# Nanobody designs against the flagellar protein FliT

The target was FliT, a flagellar protein from Aeromonadaceae, and the binder was a nanobody (VHH) of 125 residues. All structures and effects on binding described here came from computation, and none has been checked by experiment.

Target sequence: MTPLDELSELDTRLLAALQQPDSLEPGWLDQQLARRAALLARVIEQAQVSAEQASELVARSRRVKEAAEQTRQWFADRLARMQKGRRSVKAYQNIKRNQE

Starting nanobody: QVQLVESGGGSVQAGGSLRLSCAASGKTGSPYVFGWFRQAPGKEREGVAALNAILETTYYADSVKGRFTVSLDNAKNTVYLQMNSLKPEDTALYYCAARKNLYARELGEDDYDYWGQGTQVTVSA

Structure prediction before any mutation:
């Protein structure tokens, strides 16, 4: 199996997993992107891709980059909502306690 | 920063087919989620189909599943809506729309940022 084939398989799994980001652990995405960077470096080192393959890889890499950026934002938004919820509950509990 | 222009509308008898086109121009280097919406006379605009060009997924309203197919030609930056087995109730002004947000609702009108001017589809009994 070539590094180009491995990279394509990784991207397929990555993009499919990003359809359901709520099932992913924090840090999973960064691990996949690190693996992707290593595979891409091997593909470049071997320099055995056609112009058509290179064009497809560039287009797919743009999709992966955009998906990764938005997934990080999705995680950040999720974390912010969890922290806001905890603060709201604490504030309500403090108000109720002070009224007793 | 993207402009959308619909074309391909027209009149057809029930059971017929039409293909709508949505040409995208401007800042098209980033991938988008594309949507098709329609508005019949006297009704609110409703979502018909969506194509997530980032994740390569599609979504269809129940009323058009199996009859309509959305697709993208990346080389032409053009989104298509193939409409088969058309019915009189498909008569509407059809709009193409785009958004960058990956995780918004597929057919949530308020989540789409860029809109075309629409193309008329008329299906006679």
């Amino acid at each position: 199996m070539t590094p180009l084939d491995e990279l394509s398989e990784l991207d397929t799994r990555l993009l499919a997993a990003l359809q359901q980001p709520d099932s992913l652990e924090p840090g999973w995405l960064d691990q996949q992107l690190a693996r992707r960077a290593a595979l891409l470096a091997r593909v470049i080192e071997q320099a055995q891709v056609s112009a058509e393959q290179a064009s497809e890889l560039v287009a797919r890499s743009r999709r992966v980059k955009e998906a990764a950026e938005q997934t990080r934002q999705w995680f950040a938004d999720r974390l912010a909502r969890m922290q806001k919820g905890r603060r709201s509950v604490k504030a309500y509990q403090n108000i109720k306690r002070n009224q007793e | 920063q993207v402009q959308l222009v619909e074309s391909g509308g027209g009149s057809v008898q029930a059971g017929g087919s039409l293909r709508l086109s949505c040409a995208a121009s401007g800042k098209t280097g980033s991938p988008y989620v594309f949507g098709w919406f329609r508005q019949a006379p006297g009704k609110e605009r409703e979502g018909v189909a969506a194509l997530n060009a980032i994740l390569e997924t599609t979504y269809y309203a129940d009323s058009v599943k199996g009859r309509f197919t959305v697709s993208l030609d990346n080389a032409k930056n053009t989104v298509y809506l193939q409409m088969n087995s058309l019915k009189p109730e498909d008569t509407a002004l059809y709009y193409c729309a785009a958004r960058k947000n990956l995780y918004a609702r597929e057919l949530g009108e308020d989540d789409y940022d860029y809109w075309g001017q629409g193309t008329q589809v008329t299906v006679s009994a």

The site lay on two helical stretches of FliT, one around Leu18, Gln19 and Pro21, the other running from Arg63 to Trp74. The starting nanobody reached it with all three CDR loops. Pro31 in CDR1 rested against FliT Arg63 and Glu66. In CDR2, Ile54, Leu55 and Thr57 supplied packing, and Glu56 formed a salt bridge with FliT Arg63. CDR3 contributed Lys100, Leu102 and Tyr103.

Residues are numbered sequentially along each chain, without an antibody numbering scheme. Every change was made in the nanobody, and each design was compared with the best so far, called the template.

## 1. Ala53Pro + Tyr103Gln

Ala53Pro + Tyr103Gln was predicted to destabilize the complex severely, leaving no reliable binding pose. Ala53 in CDR2 had only grazed FliT Arg63. Tyr103 had packed against the target's Pro21, Thr71 and Trp74, and hydrogen-bonded to Thr71 and the Leu18 backbone. Glutamine lacks that flat packing surface, while proline restricts the loop backbone, so either change could have been responsible.

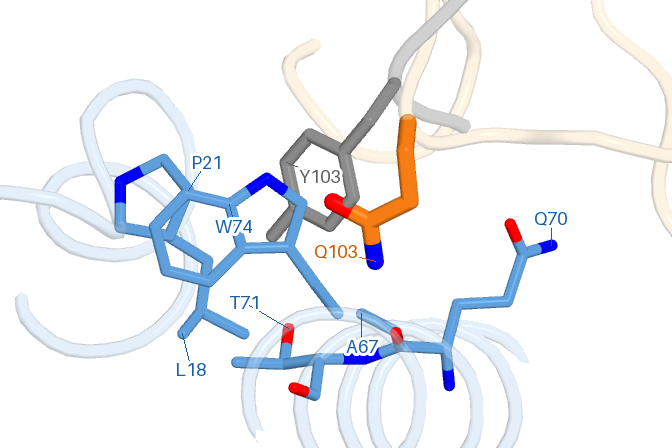
Tyr103Gln laid onto the earlier pose near FliT Leu18, Pro21, Thr71 and Trp74, with the old side chain gray, the new one orange and target residues blue. Dashes in these pictures mark polar contacts in a single prediction; the discussion ignores those that don't recur across predictions.

## 2. Tyr32His

With Tyr32His, the modelled interaction got stronger. This CDR1 tyrosine had made no steady contact, whereas histidine packed against FliT Glu66 and hydrogen-bonded to it. Its compact ring carries nitrogen donors suited to a carboxylate, which probably explains the gain. Nearby, the binder's Ile54 gained packing and a backbone hydrogen bond with FliT Arg63, while Pro31 lost touch with FliT Glu66. This design became the template.

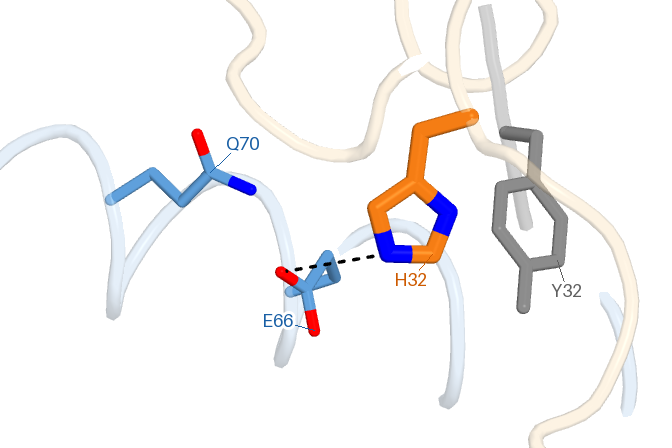
Tyr32His beside FliT Glu66 and Gln70.

## 3. Ala53Ser

Ala53Ser left the expected affinity essentially unchanged. Like alanine, serine only brushed FliT Arg63, so the added hydroxyl apparently found no useful partner at this edge of the interface. The template kept alanine.

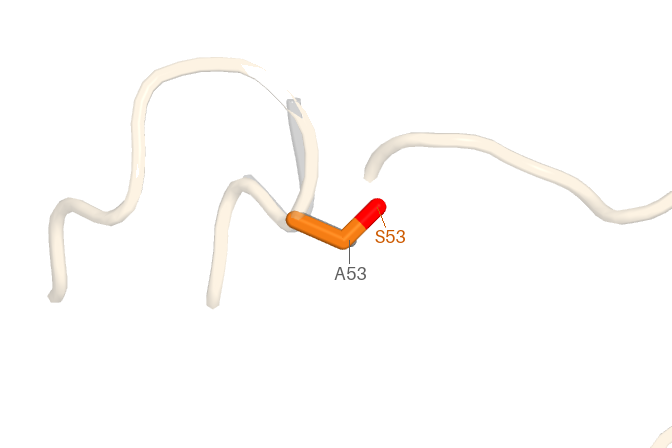
Ala53Ser, with no target residue near enough to be drawn.

## 4. Tyr103Trp + Arg105Met

The modelled interaction became much weaker with Tyr103Trp + Arg105Met, and the nanobody could not be placed with confidence. In the template, Tyr103 lay against FliT Pro21, Gln70 and Trp74 and retained both hydrogen bonds. Tryptophan's double ring may have been too bulky for that space. Arg105, also in CDR3, had no consistent target contact, but an effect of methionine on the loop could not be excluded.

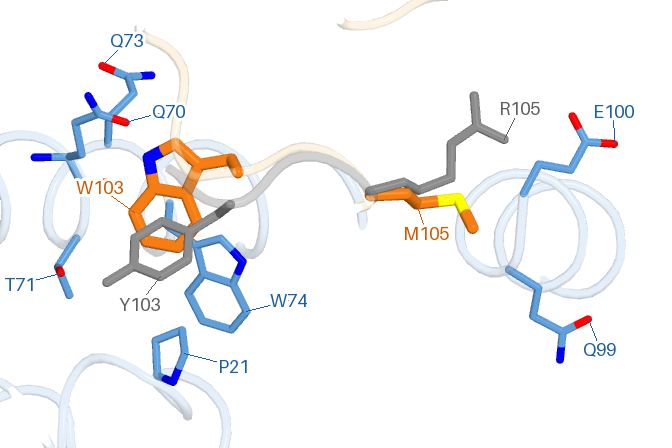
Tyr103Trp + Arg105Met laid onto the earlier pose, with FliT Pro21, Gln70, Thr71 and Trp74 among the residues drawn.

## 5. His32Gln + Leu55Val

His32Gln + Leu55Val was expected to reduce affinity sharply, and no dependable pose emerged. His32 had bonded to FliT Glu66, while Leu55 had packed against FliT Leu18 and Gln19, with a backbone hydrogen bond to the latter. Glutamine can donate hydrogen bonds but has no ring, and valine is shorter and branches nearer the backbone. Either might have loosened the fit.

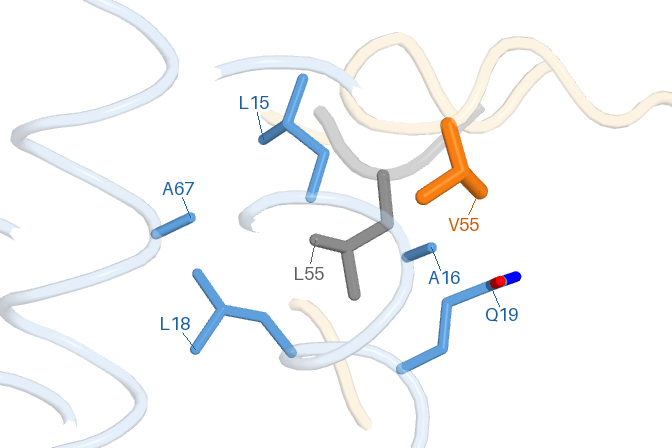
Leu55Val near FliT Leu15, Leu18, Gln19 and Ala67.

## 6. Ile54Glu

Ile54Glu was predicted to destabilize the complex greatly, with no convincing pose remaining. Isoleucine had packed against FliT Arg63, Glu66 and Ala67. Although a nearby arginine might seem to invite glutamate, the change put a negative charge beside the target's Glu66 and removed a hydrophobic group from over Ala67. Both effects were plausibly unfavorable.

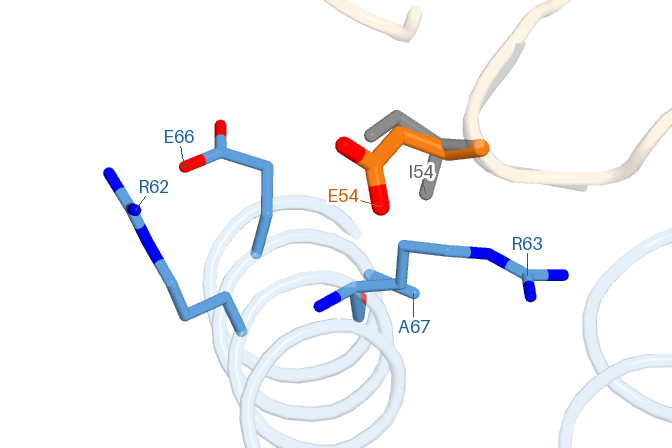
Ile54Glu laid onto the earlier pose beside FliT Arg62, Arg63, Glu66 and Ala67.

## 7. Ile54Thr

Ile54Thr made the modelled interaction far weaker. Threonine kept the backbone hydrogen bond to FliT Arg63 and the contact with Ala67, but no longer packed against Arg63 or Glu66. The binder's His32 gained contact with FliT Gln70 yet lost its hydrogen bond to Glu66, and the Lys100 backbone lost its bond to FliT Gln70. Because threonine shares isoleucine's branching but is smaller and more polar, nonpolar bulk here seemed to help seat the neighboring loops too.

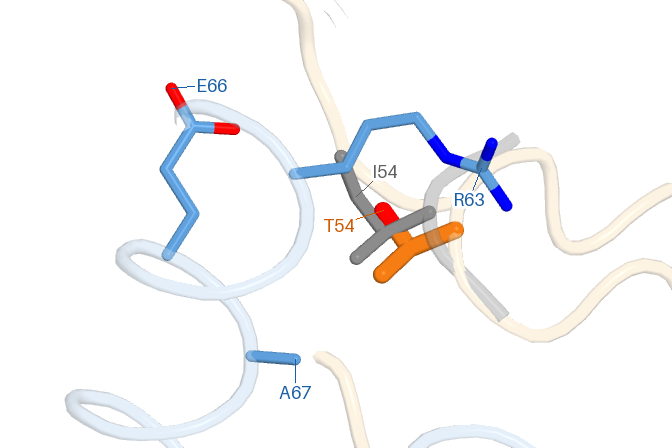
Ile54Thr against FliT Arg63, Glu66 and Ala67.

## 8. Tyr103Lys

A large drop in affinity was expected from Tyr103Lys, which yielded no trustworthy pose. Lysine offered a flexible, charged chain where a flat ring had lain against FliT Pro21, Gln70 and Trp74. Proline and tryptophan both pack well with aromatic rings, so lost packing and the cost of burying a charge were likely causes. This design showed that changing position 103 alone could undo the modelled complex.

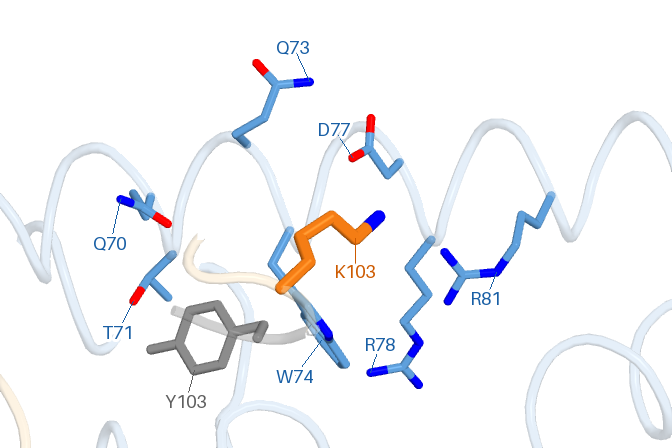
Tyr103Lys laid onto the earlier pose, with FliT Gln70, Thr71, Trp74 and Arg78 among the residues drawn.

## 9. Leu102Tyr

For Leu102Tyr, the prediction was a strongly destabilized complex without a well-defined pose. Leu102 had nestled against FliT Ala67 and Gln70, its backbone hydrogen-bonding to Gln70. A longer, rigid ring probably could not sit as close to the helix, which may have cost both the packing and the backbone bond.

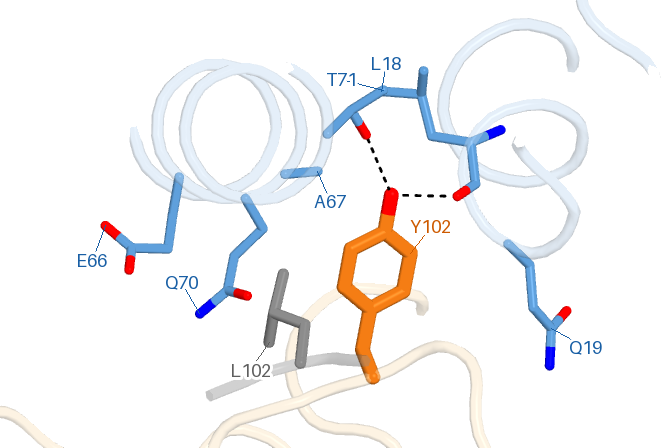
Leu102Tyr near FliT Leu18, Ala67, Gln70 and Thr71.

## 10. Ala53Phe + Tyr103Arg

Ala53Phe + Tyr103Arg weakened the modelled interaction drastically, and the pose became uncertain. Arginine, like lysine, put a charge where the tyrosine ring had met FliT Pro21 and Trp74. Phenylalanine added considerable bulk where alanine had scarcely reached FliT Arg63. The lysine result made position 103 a reasonable suspect, although the two effects were not separated.

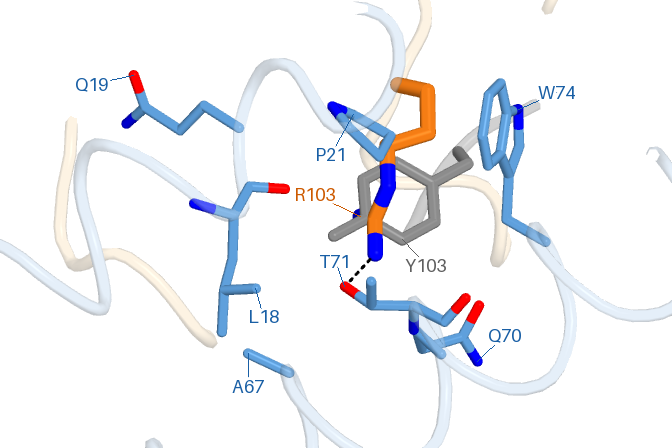
Tyr103Arg near FliT Leu18, Pro21, Thr71 and Trp74.

## 11. Ile54Leu + Tyr103Trp

Ile54Leu + Tyr103Trp was expected to reduce affinity substantially and gave no reliable pose. Leucine preserved hydrophobicity but altered the shape that had fitted FliT Arg63, Glu66 and Ala67. Tryptophan again enlarged the ring beside FliT Pro21 and Trp74. Its presence in two much weaker designs suggested a size limit, but it had a companion change each time.

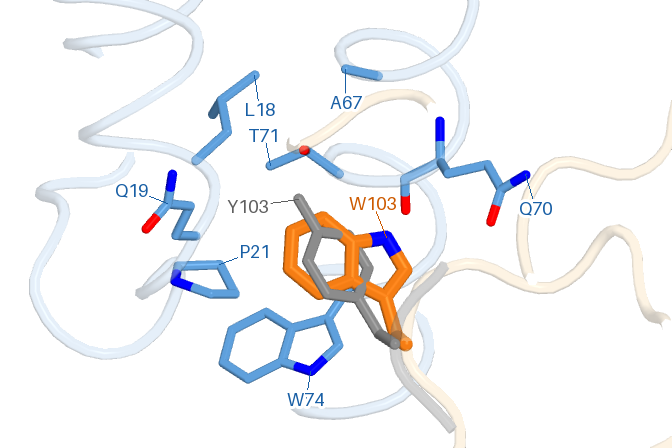
Tyr103Trp laid onto the earlier pose near FliT Pro21, Gln70, Thr71 and Trp74.

## 12. Tyr103Phe + Asp110Glu

Tyr103Phe + Asp110Glu was predicted to stabilize the complex. Phenylalanine gave up the hydrogen bonds to FliT Thr71 and the Leu18 backbone, but packed against Thr71 as well as Pro21, Gln70 and Trp74. The ring therefore appeared to matter more than the hydroxyl, whose bonds may not have repaid the cost of leaving water. Position 110 in CDR3 had no steady target contact before or after, though an indirect contribution remained possible. Both changes entered the template.

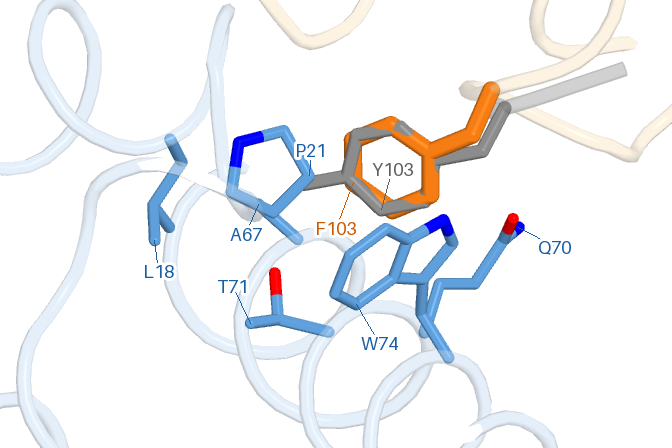
Tyr103Phe among FliT Pro21, Gln70, Thr71 and Trp74.

## 13. His32Lys + Leu102His

With His32Lys + Leu102His, the modelled interaction got much weaker and no credible pose was found. Lysine could in principle pair with FliT Glu66, but its long chain may not have reproduced histidine's close fit. At 102, a polar ring replaced the leucine lying against FliT Ala67 and Gln70. That echoed the result for Leu102Tyr, without establishing which change was to blame.

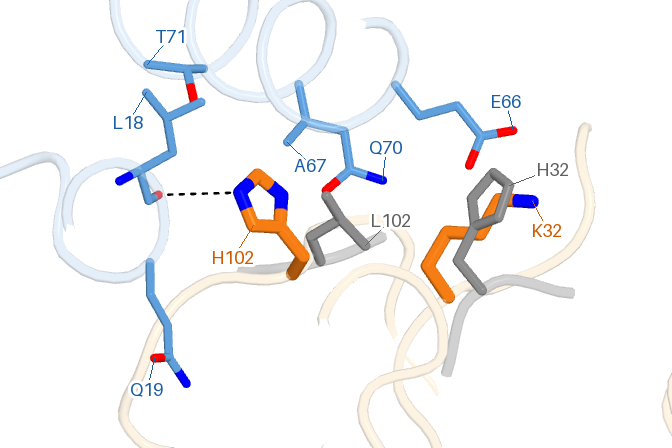
His32Lys + Leu102His with FliT Glu66, Ala67, Gln70 and Thr71.

## 14. Leu55Phe

Leu55Phe was expected to enhance affinity greatly. Leucine had packed against FliT Leu18 and Gln19, and phenylalanine kept those contacts while also reaching Leu15 and Ala67. The larger ring thus spanned both helical stretches, probably covering hydrophobic surface that leucine had left open. The binder's Thr57 lost its contact with FliT Gln19, apparently at little cost. This design became the template.

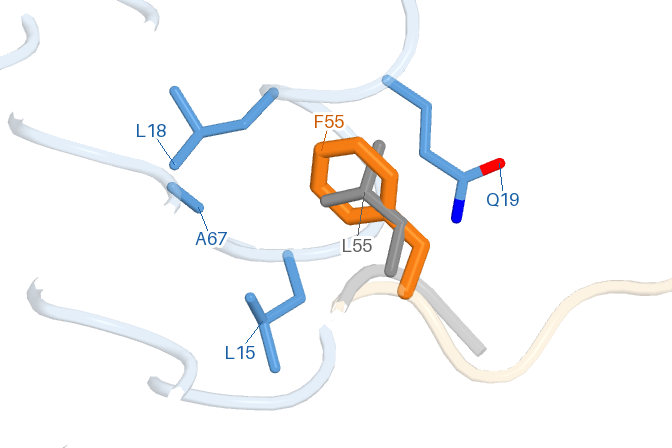
Leu55Phe against FliT Leu15, Leu18, Gln19 and Ala67.

## 15. Lys100Asn + Phe103His

Lys100Asn + Phe103His made no appreciable difference to the modelled interaction. Asparagine kept the hydrogen bond to FliT Gln70, as suits a bond made through the backbone. Histidine still packed against FliT Pro21, Gln70 and Trp74, and traded packing on Thr71 for a hydrogen bond to it. The binder's Leu102 also gained contact with FliT Glu66. A single aromatic ring again seemed adequate at 103, but the template stayed as it was.

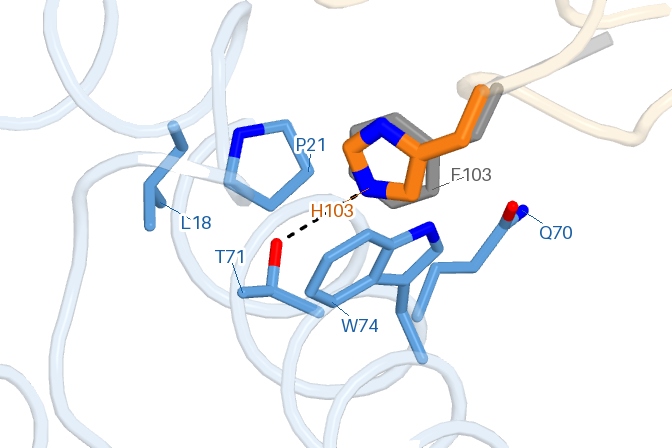
Phe103His among FliT Pro21, Gln70, Thr71 and Trp74.

## 16. Leu102Phe + Phe103Leu

Swapping neighbors with Leu102Phe + Phe103Leu was predicted to destabilize the complex heavily, leaving the pose unresolved. It put a ring where leucine had fitted against FliT Ala67 and Gln70, and removed the one beside FliT Pro21 and Trp74. Composition was unchanged, so the shape at each position appeared to count for more than overall hydrophobicity.

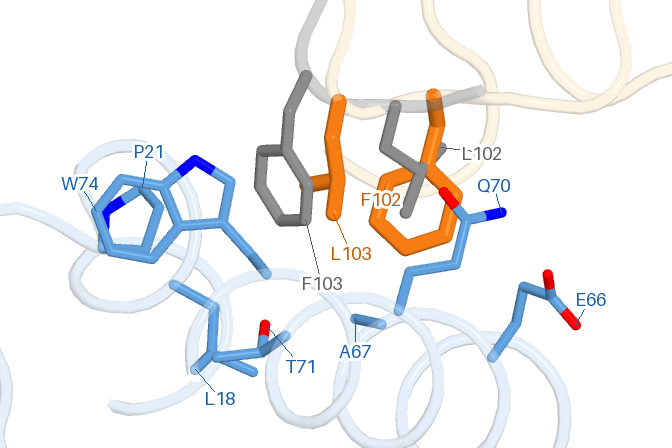
Leu102Phe + Phe103Leu laid onto the earlier pose near FliT Pro21, Ala67, Gln70 and Trp74.

## 17. Phe55Ile

Expected affinity fell steeply with Phe55Ile, and the nanobody had no dependable placement. Isoleucine probably could not span FliT Leu15, Leu18, Gln19 and Ala67 as the ring had. Since the equally sized leucine had supported a pose, branching next to the backbone may also have hurt, a feature shared with valine in design 5.

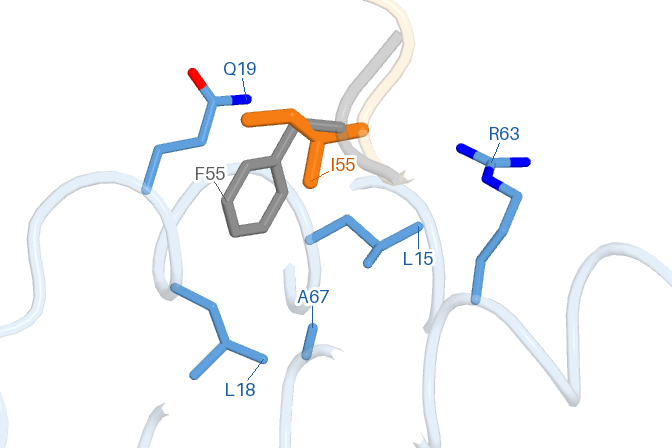
Phe55Ile near FliT Leu15, Leu18, Gln19 and Ala67.

## The final design

Design 14 was the best overall, carrying Tyr32His + Leu55Phe + Tyr103Phe + Asp110Glu. Its interface was modelled with confidence, and its predicted interaction was far stronger than that of the starting nanobody.

Final nanobody: QVQLVESGGGSVQAGGSLRLSCAASGKTGSPHVFGWFRQAPGKEREGVAALNAIFETTYYADSVKGRFTVSLDNAKNTVYLQMNSLKPEDTALYYCAARKNLFARELGEEDYDYWGQGTQVTVSA

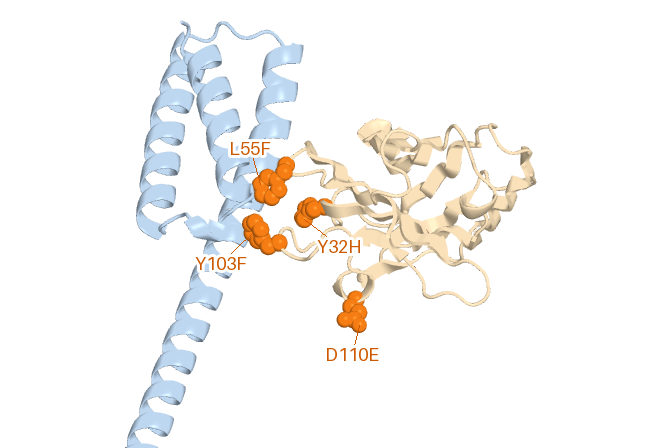
The final complex, with FliT pale blue, the nanobody pale orange and side chains that differ from the start as orange spheres.

## What FliT wants from a binder

The predictions favored two aromatic anchors on the binder. Phenylalanine at 55 covered FliT Leu15, Leu18, Gln19 and Ala67. A single ring at 103 lay against FliT Pro21, Gln70, Thr71 and Trp74, with phenylalanine in the best design and tyrosine or histidine also accommodated. Alongside these, the models favored the aliphatic Ile54 and Leu102 close to the helix around FliT Ala67.

Polar contacts completed the modelled interface. The binder's His32 hydrogen-bonded to FliT Glu66, and its Glu56, never varied, paired with FliT Arg63. The backbone at binder position 54 bonded to FliT Arg63, and at 100 and 102 to FliT Gln70.

Single changes argued against glutamate or threonine at 54, isoleucine at 55, tyrosine at 102 and lysine at 103. Paired changes gave less certain warnings against replacing His32, valine at 55, other rings at 102, and tryptophan or other nonaromatic residues at 103. Overall, the predictions favored side chains matched in size and shape to each patch, with no new charge in the packed center.